The nanobody covers a surface of a bacterial polymerase nucleotidyl transferase domain-containing protein made up of a helix near the N-terminus, a strand near the C-terminus and the short, basic tail that follows it.

Target sequence: MDIEIYLKEAVRRIIEKFNPEKIILFGSYAYGQPTADSDMDLMVIMNTEEKPHKRAVPLRKALKGIGIPKDIIVKTPEEFDRFKNIVGTVIYPAAHKGKVLYERR

Starting nanobody sequence: QLQLVESGGGLVQAGGSLRLSCTASGFTLFMGWFRQGPGKEREFVASINTVGGPTYYADSVKGRFTISRDNAKNTLYLQMNSLKSEDTAVYYCAATTTLRSYPMTRLSDFDYWGKGTRVTVSS

Here is the predicted structure of the unmutated complex.
Amino acid sequence: MDIEIYLKEAVRRIIEKFNPEKIILFGSYAYGQPTADSDMDLMVIMNTEEKPHKRAVPLRKALKGIGIPKDIIVKTPEEFDRFKNIVGTVIYPAAHKGKVLYERR
Amino acid sequence: QLQLVESGGGLVQAGGSLRLSCTASGFTLFMGWFRQGPGKEREFVASINTVGGPTYYADSVKGRFTISRDNAKNTLYLQMNSLKSEDTAVYYCAATTTLRSYPMTRLSDFDYWGKGTRVTVSS
């Protein structure tokens, strides 16, 4: 599946509404073999006061209507820095094999 | 790897017009034009978001140059009007797949570069 249009729109909305520090494409579209059923896997690095399992809710709402299955994971900058070199975390492959789509200066 | 191929350069009289094109072989989030005149450093000309966001121009080209993009053809354009001898340069297409905080006008903001197309403006 050609995800370029969907990816561009997702990145635009996330930057506009959430002012993240970084957006990373991970999973099969970044370093695997995507299929028609594959998710667009995005890790969004941003400050947040929410509990981990509730963080992605406003992002998924903002991305409603984008016509591709999406998997959104939100991490704080401190969590990302802390776990980026720990094998076995979801952060590790995102940090080492992911494609950085946005990075605040 | 993403490839950028420029075309449209040539010899043109001062006051004339020229349109540069750059075709990208893949995904981009921001694209731009830079130029390098004889004995000068590469300098910013114009840049554009590939999803309809902001555009930027160097002060020296504002009102004379227009950057645009055809997303269906994955092609960047630079329309150059009212050309001056100081516009003589090699023009480079630039692109990135990583956005940075705006404005996107620095050499370090772009990761991929074309080979360039020469524009010569004669008096």

Residues are numbered sequentially along each chain, not by an antibody scheme. All structures here are computed, and each effect comes from comparing predicted interfaces, not from measurement. Every mutant is made from, and compared with, the best design so far, called the reference.

## Position 109

Mutating aspartate 109 to asparagine greatly reduces predicted binding. Asp109 forms a salt bridge with the target's terminal Arg105, whereas the mutant cannot be placed reliably. Asparagine is similar in shape but neutral, which points to the lost charge.

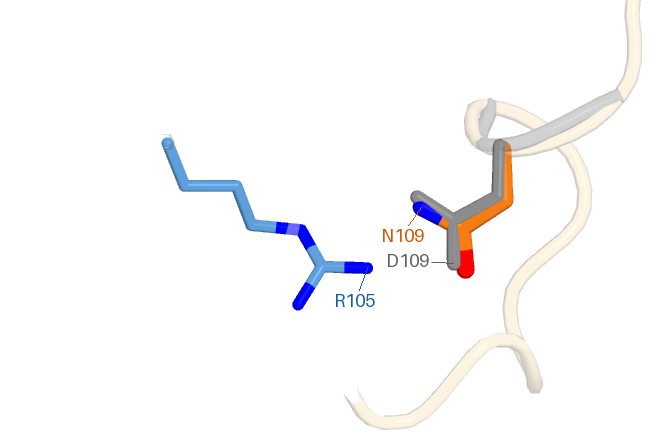
Aspartate 109 (gray) to asparagine (orange), overlaid on the reference pose, with target Arg105 (blue). Only one of the repeated predictions is pictured each time, with dashes for its possible hydrogen bonds; only those that persist from model to model count as bonds in the text.

## Position 100

With arginine 100 changed to lysine, the modelled interaction gets much weaker. Arg100 lies against target Arg105, while the mutant has no dependable binding mode. The charge is retained, so arginine's flat guanidinium group may be what matters.

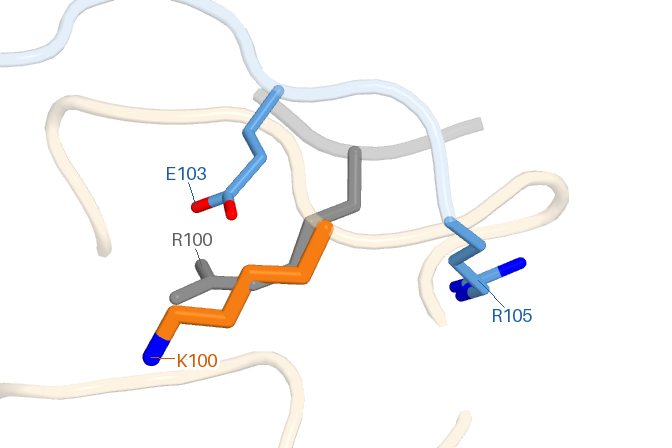
Arginine 100 to lysine, overlaid on the reference pose, with target Glu103 and Arg105.

## Position 50

Threonine 50 to tryptophan leaves predicted binding essentially unchanged. A hydrogen bond to target Lys8 gives way to packing against the same residue, apparently an even trade. The mutation is not kept.

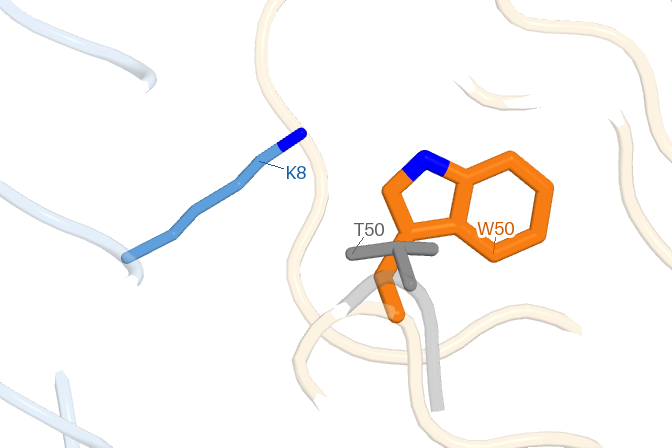
Threonine 50 to tryptophan, with target Lys8.

## Position 99

Leucine 99 to asparagine is expected to reduce affinity sharply. Leu99 makes backbone hydrogen bonds with target Leu101 and Glu103 and rests against target Tyr102. The mutant's placement is uncertain, suggesting that this backbone pairing needs support from a hydrophobic side chain.

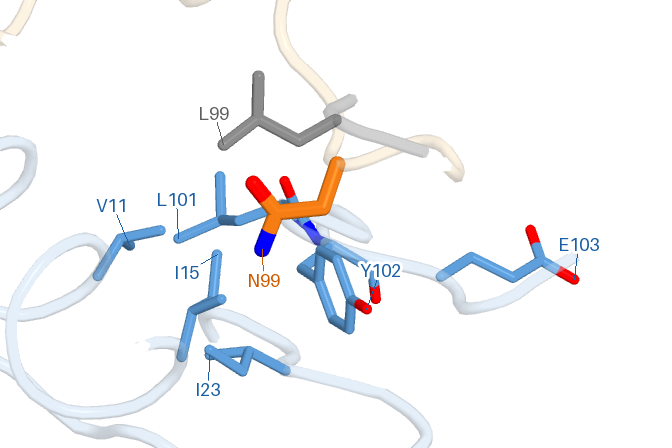
Leucine 99 to asparagine, overlaid on the reference pose, with target residues including Leu101, Tyr102 and Glu103.

## Positions 98 and 99

For threonine 98 to leucine together with leucine 99 to tryptophan, the predicted effect is strongly negative. Thr98 hydrogen-bonds to the backbone of target Val100, beside Leu99's strand contacts, and the mutant yields no convincing complex. The lost hydroxyl, the added bulk or both could be responsible.

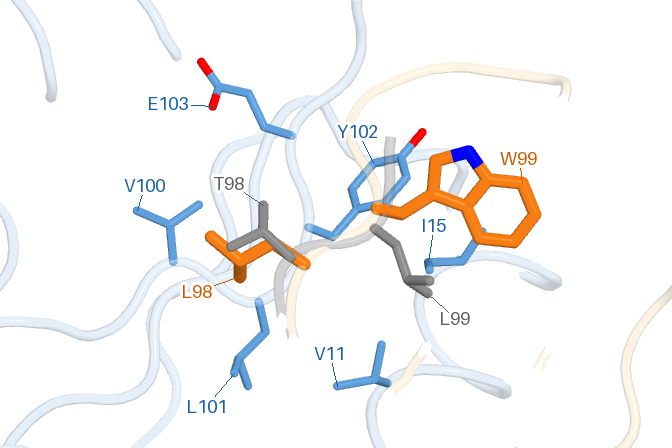
Threonine 98 to leucine and leucine 99 to tryptophan, overlaid on the reference pose, with target residues including Val100 through Glu103.

## Position 103

The proline 103 to tyrosine mutant is predicted to bind worse. The backbone of Pro103 hydrogen-bonds to target Arg105, while the mutant's contacts are uncertain. Proline's rigid ring may help shape this loop.

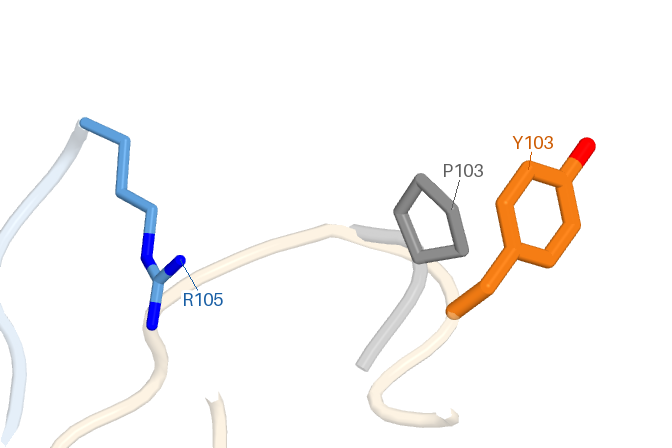
Proline 103 to tyrosine, with target Arg105.

## Position 98

Changing threonine 98 to asparagine makes the modelled interaction far weaker. Besides its hydrogen bond, Thr98 touches target Val100 and Tyr102, whereas the mutant has no well-defined placement. Asparagine can also form hydrogen bonds, so threonine's compact, branched shape probably counts.

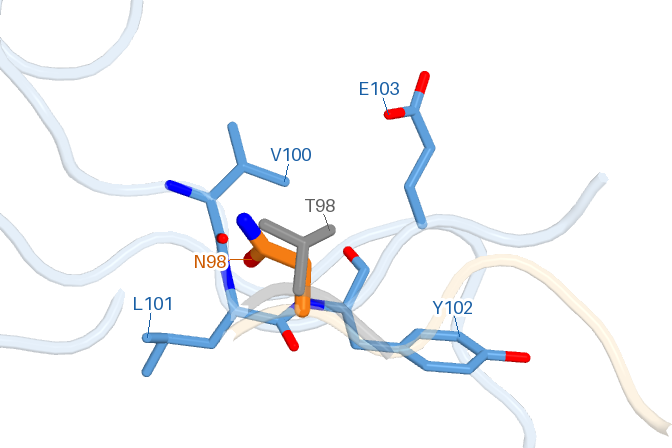
Threonine 98 to asparagine, overlaid on the reference pose, with target Val100 through Glu103.

## Position 27

Predicted binding is greatly reduced by phenylalanine 27 to lysine. Phe27 sits against Glu4, Leu7 and Lys8 of the target helix, its backbone hydrogen-bonded to Glu4. The mutant does not dock reliably, plausibly because a flexible cation near target Lys8 is a poor substitute for a nonpolar ring.

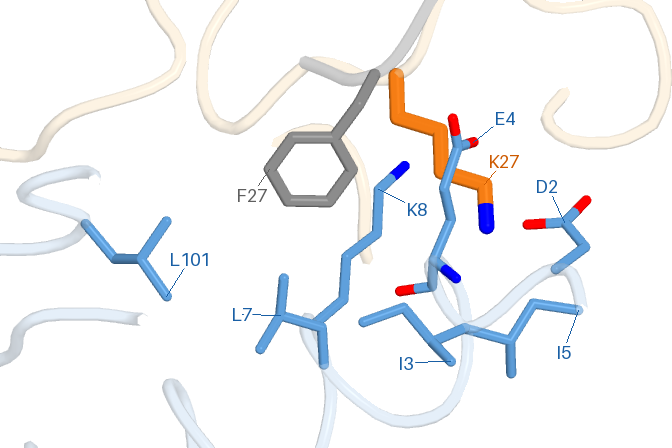
Phenylalanine 27 to lysine, overlaid on the reference pose, with target residues including Glu4, Leu7 and Lys8.

## Positions 27 and 29

Combining phenylalanine 27 to arginine with leucine 29 to glycine is expected to reduce affinity severely. Leu29 spans target Lys8 and Leu101, bridging helix and strand, and no credible complex emerges for the mutant. Lost hydrophobic packing is a likely cause, though the mutations' shares cannot be separated.

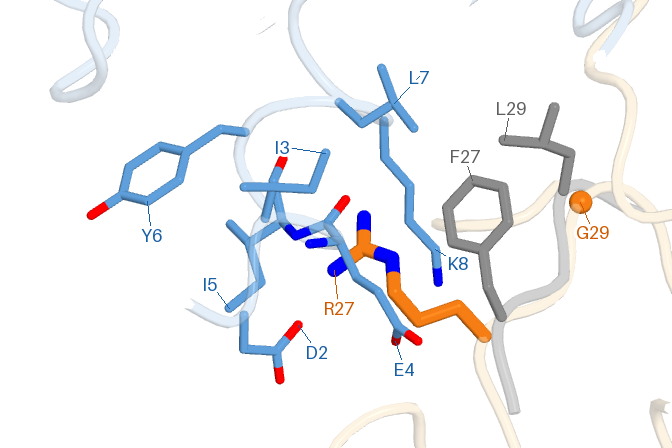
Phenylalanine 27 to arginine and leucine 29 to glycine, overlaid on the reference pose, with target Asp2 through Lys8.

## Position 51

The predicted effect of valine 51 to tyrosine is about neutral. Tyrosine keeps valine's contact with target Lys8 and adds packing and a hydrogen bond to Glu9. Extra contacts evidently do not guarantee a gain, and Val51 stays.

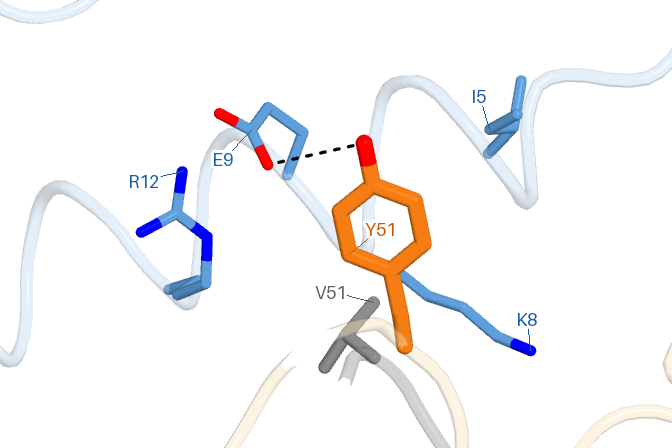
Valine 51 to tyrosine, with target Ile5, Lys8, Glu9 and Arg12.

## Position 100 again

Arginine 100 to tyrosine improves predicted binding, and this mutant becomes the reference. Tyr100 retains the contact with target Arg105 and also reaches Glu103. Among other shifts, binder Ser101 gains a backbone hydrogen bond with that glutamate. Considering the lysine mutant too, a flat side chain seems to suit this site, perhaps more so without a positive charge beside the basic tail.

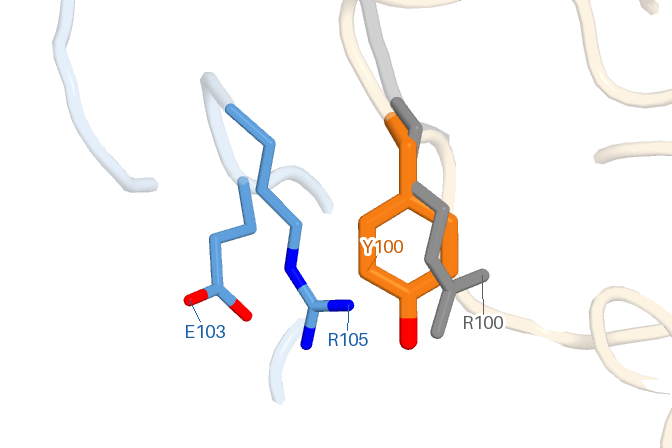
Arginine 100 to tyrosine, with target Glu103 and Arg105.

## Position 26

The glycine 26 to asparagine mutant is predicted to bind much worse. Gly26 only grazes target Glu4 and the mutant's placement is unresolved, so contacts do not explain this. Glycine may permit a backbone conformation that positions neighbouring Phe27.

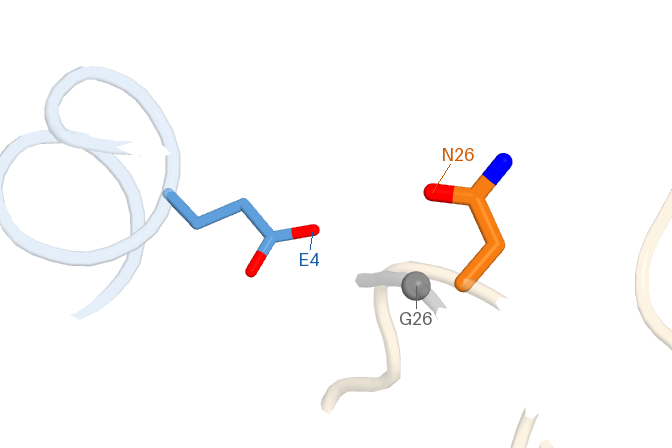
Glycine 26 to asparagine, with target Glu4.

## Positions 52 and 102

With glycine 52 to phenylalanine and tyrosine 102 to arginine in the binder, the modelled interaction gets much stronger, and both mutations enter the reference. Gly52 has no consistent contact, but Phe52 lies against Arg12, Ile15 and Glu16 of the target helix, probably burying nonpolar surface. Arg102 touches target Arg105, as the tyrosine does, and adds a backbone hydrogen bond to it despite their like charges. Either mutation could contribute.

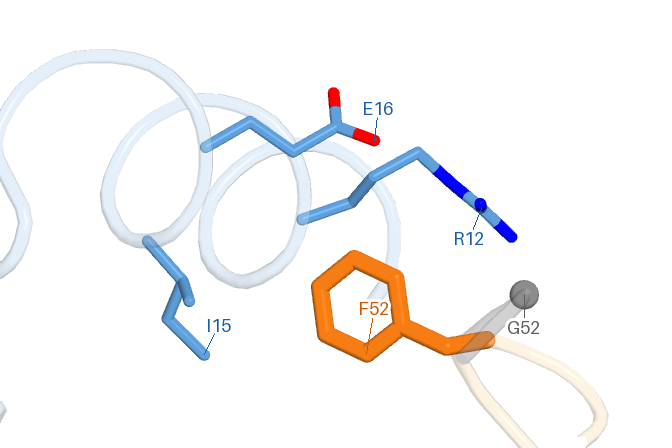
Glycine 52 to phenylalanine, with target Arg12, Ile15 and Glu16.

## Position 102

Predicted binding is practically unchanged by arginine 102 to glycine, so the reference keeps Arg102. Glycine gives up the contacts with target Arg105, which instead engages binder Pro103 and Asp109. The arginine thus appears dispensable, hinting that Phe52 supplies the preceding gain, although removal of the binder's Tyr102 may also help.

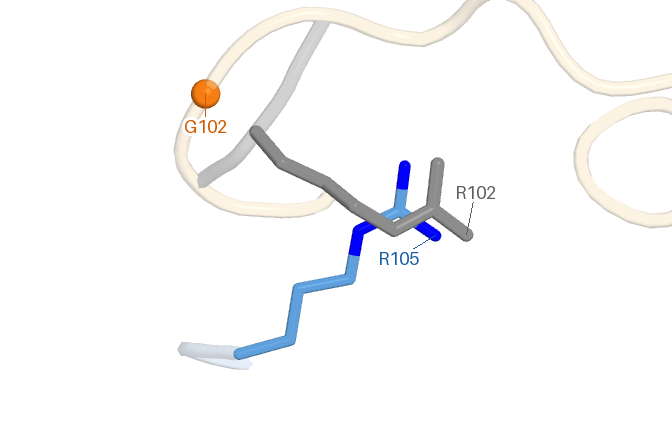
Arginine 102 to glycine, with target Arg105.

## Position 99 again

Leucine 99 to glycine has a strongly negative predicted effect. Glycine could in principle keep the backbone bonds to target Leu101 and Glu103, yet the mutant finds no reliable position. Leucine's packing against target Tyr102 again seems necessary, and added flexibility may compound its loss.

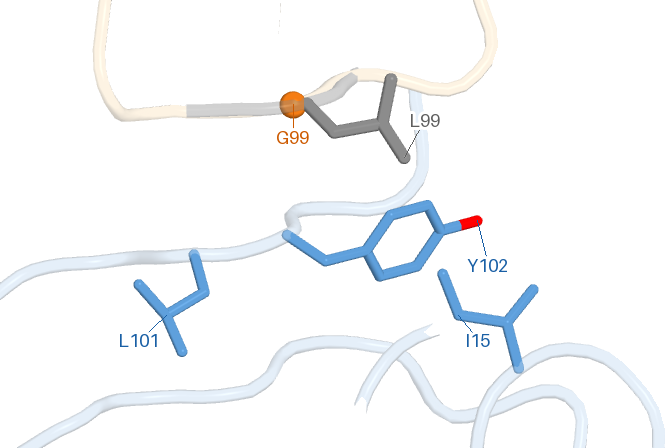
Leucine 99 to glycine, with target Ile15, Leu101 and Tyr102.

## Position 30

Phenylalanine 30 to alanine is expected to enhance affinity and is carried forward. Neither residue touches the target consistently, so contacts offer no explanation. The smaller side chain might let nearby binding loops settle differently.

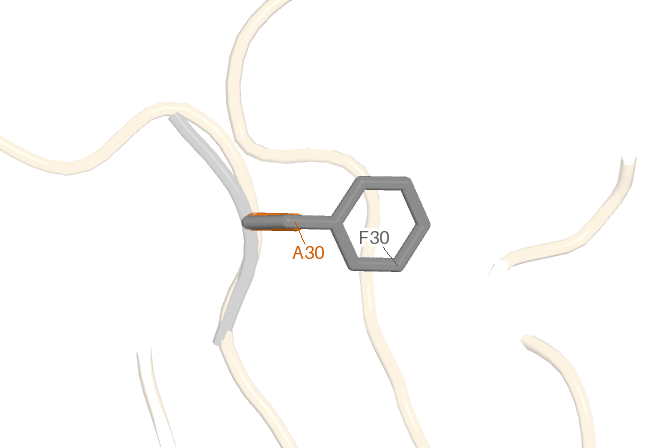
Phenylalanine 30 to alanine, with no target residue near enough to draw.

## What the target wants

The best design combines Ala30, Phe52, Tyr100 and Arg102. Its interface is modelled with confidence, and it is predicted to bind far better than the starting nanobody.

Final sequence: QLQLVESGGGLVQAGGSLRLSCTASGFTLAMGWFRQGPGKEREFVASINTVFGPTYYADSVKGRFTISRDNAKNTLYLQMNSLKSEDTAVYYCAATTTLYSRPMTRLSDFDYWGKGTRVTVSS

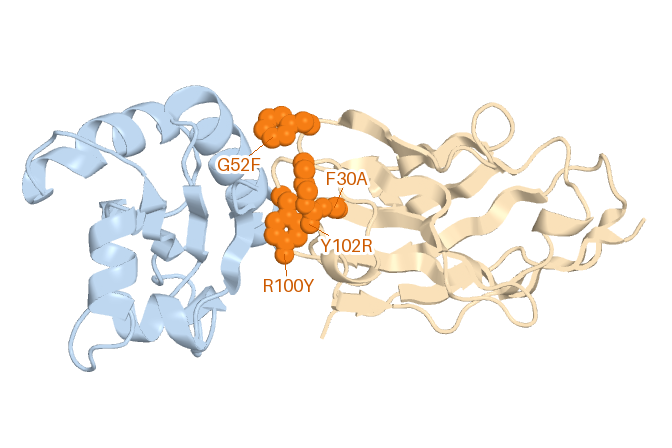
The final complex, with the target pale blue, the binder pale orange and the mutated side chains as orange spheres.

Along the target strand, the predictions favor backbone pairing supported by a small, branched hydroxyl side chain at binder position 98 and a hydrophobic leucine at 99. Over the helix they favor nonpolar cover from Phe27 and probably Leu29 and Phe52. Beside target Arg105, a flat, uncharged ring at binder position 100 fares best, while position 102 accepts arginine or glycine. Away from direct contact, alanine is preferred to phenylalanine at 30.

The predictions argue against lysine at binder positions 27 or 100, asparagine at 98 or 99, and glycine at 99. They also favor keeping Gly26, Pro103 and Asp109, although the latter two are tested only in the starting design and are not among the final contacts. Larger aromatics at 50 or 51 bring no expected benefit.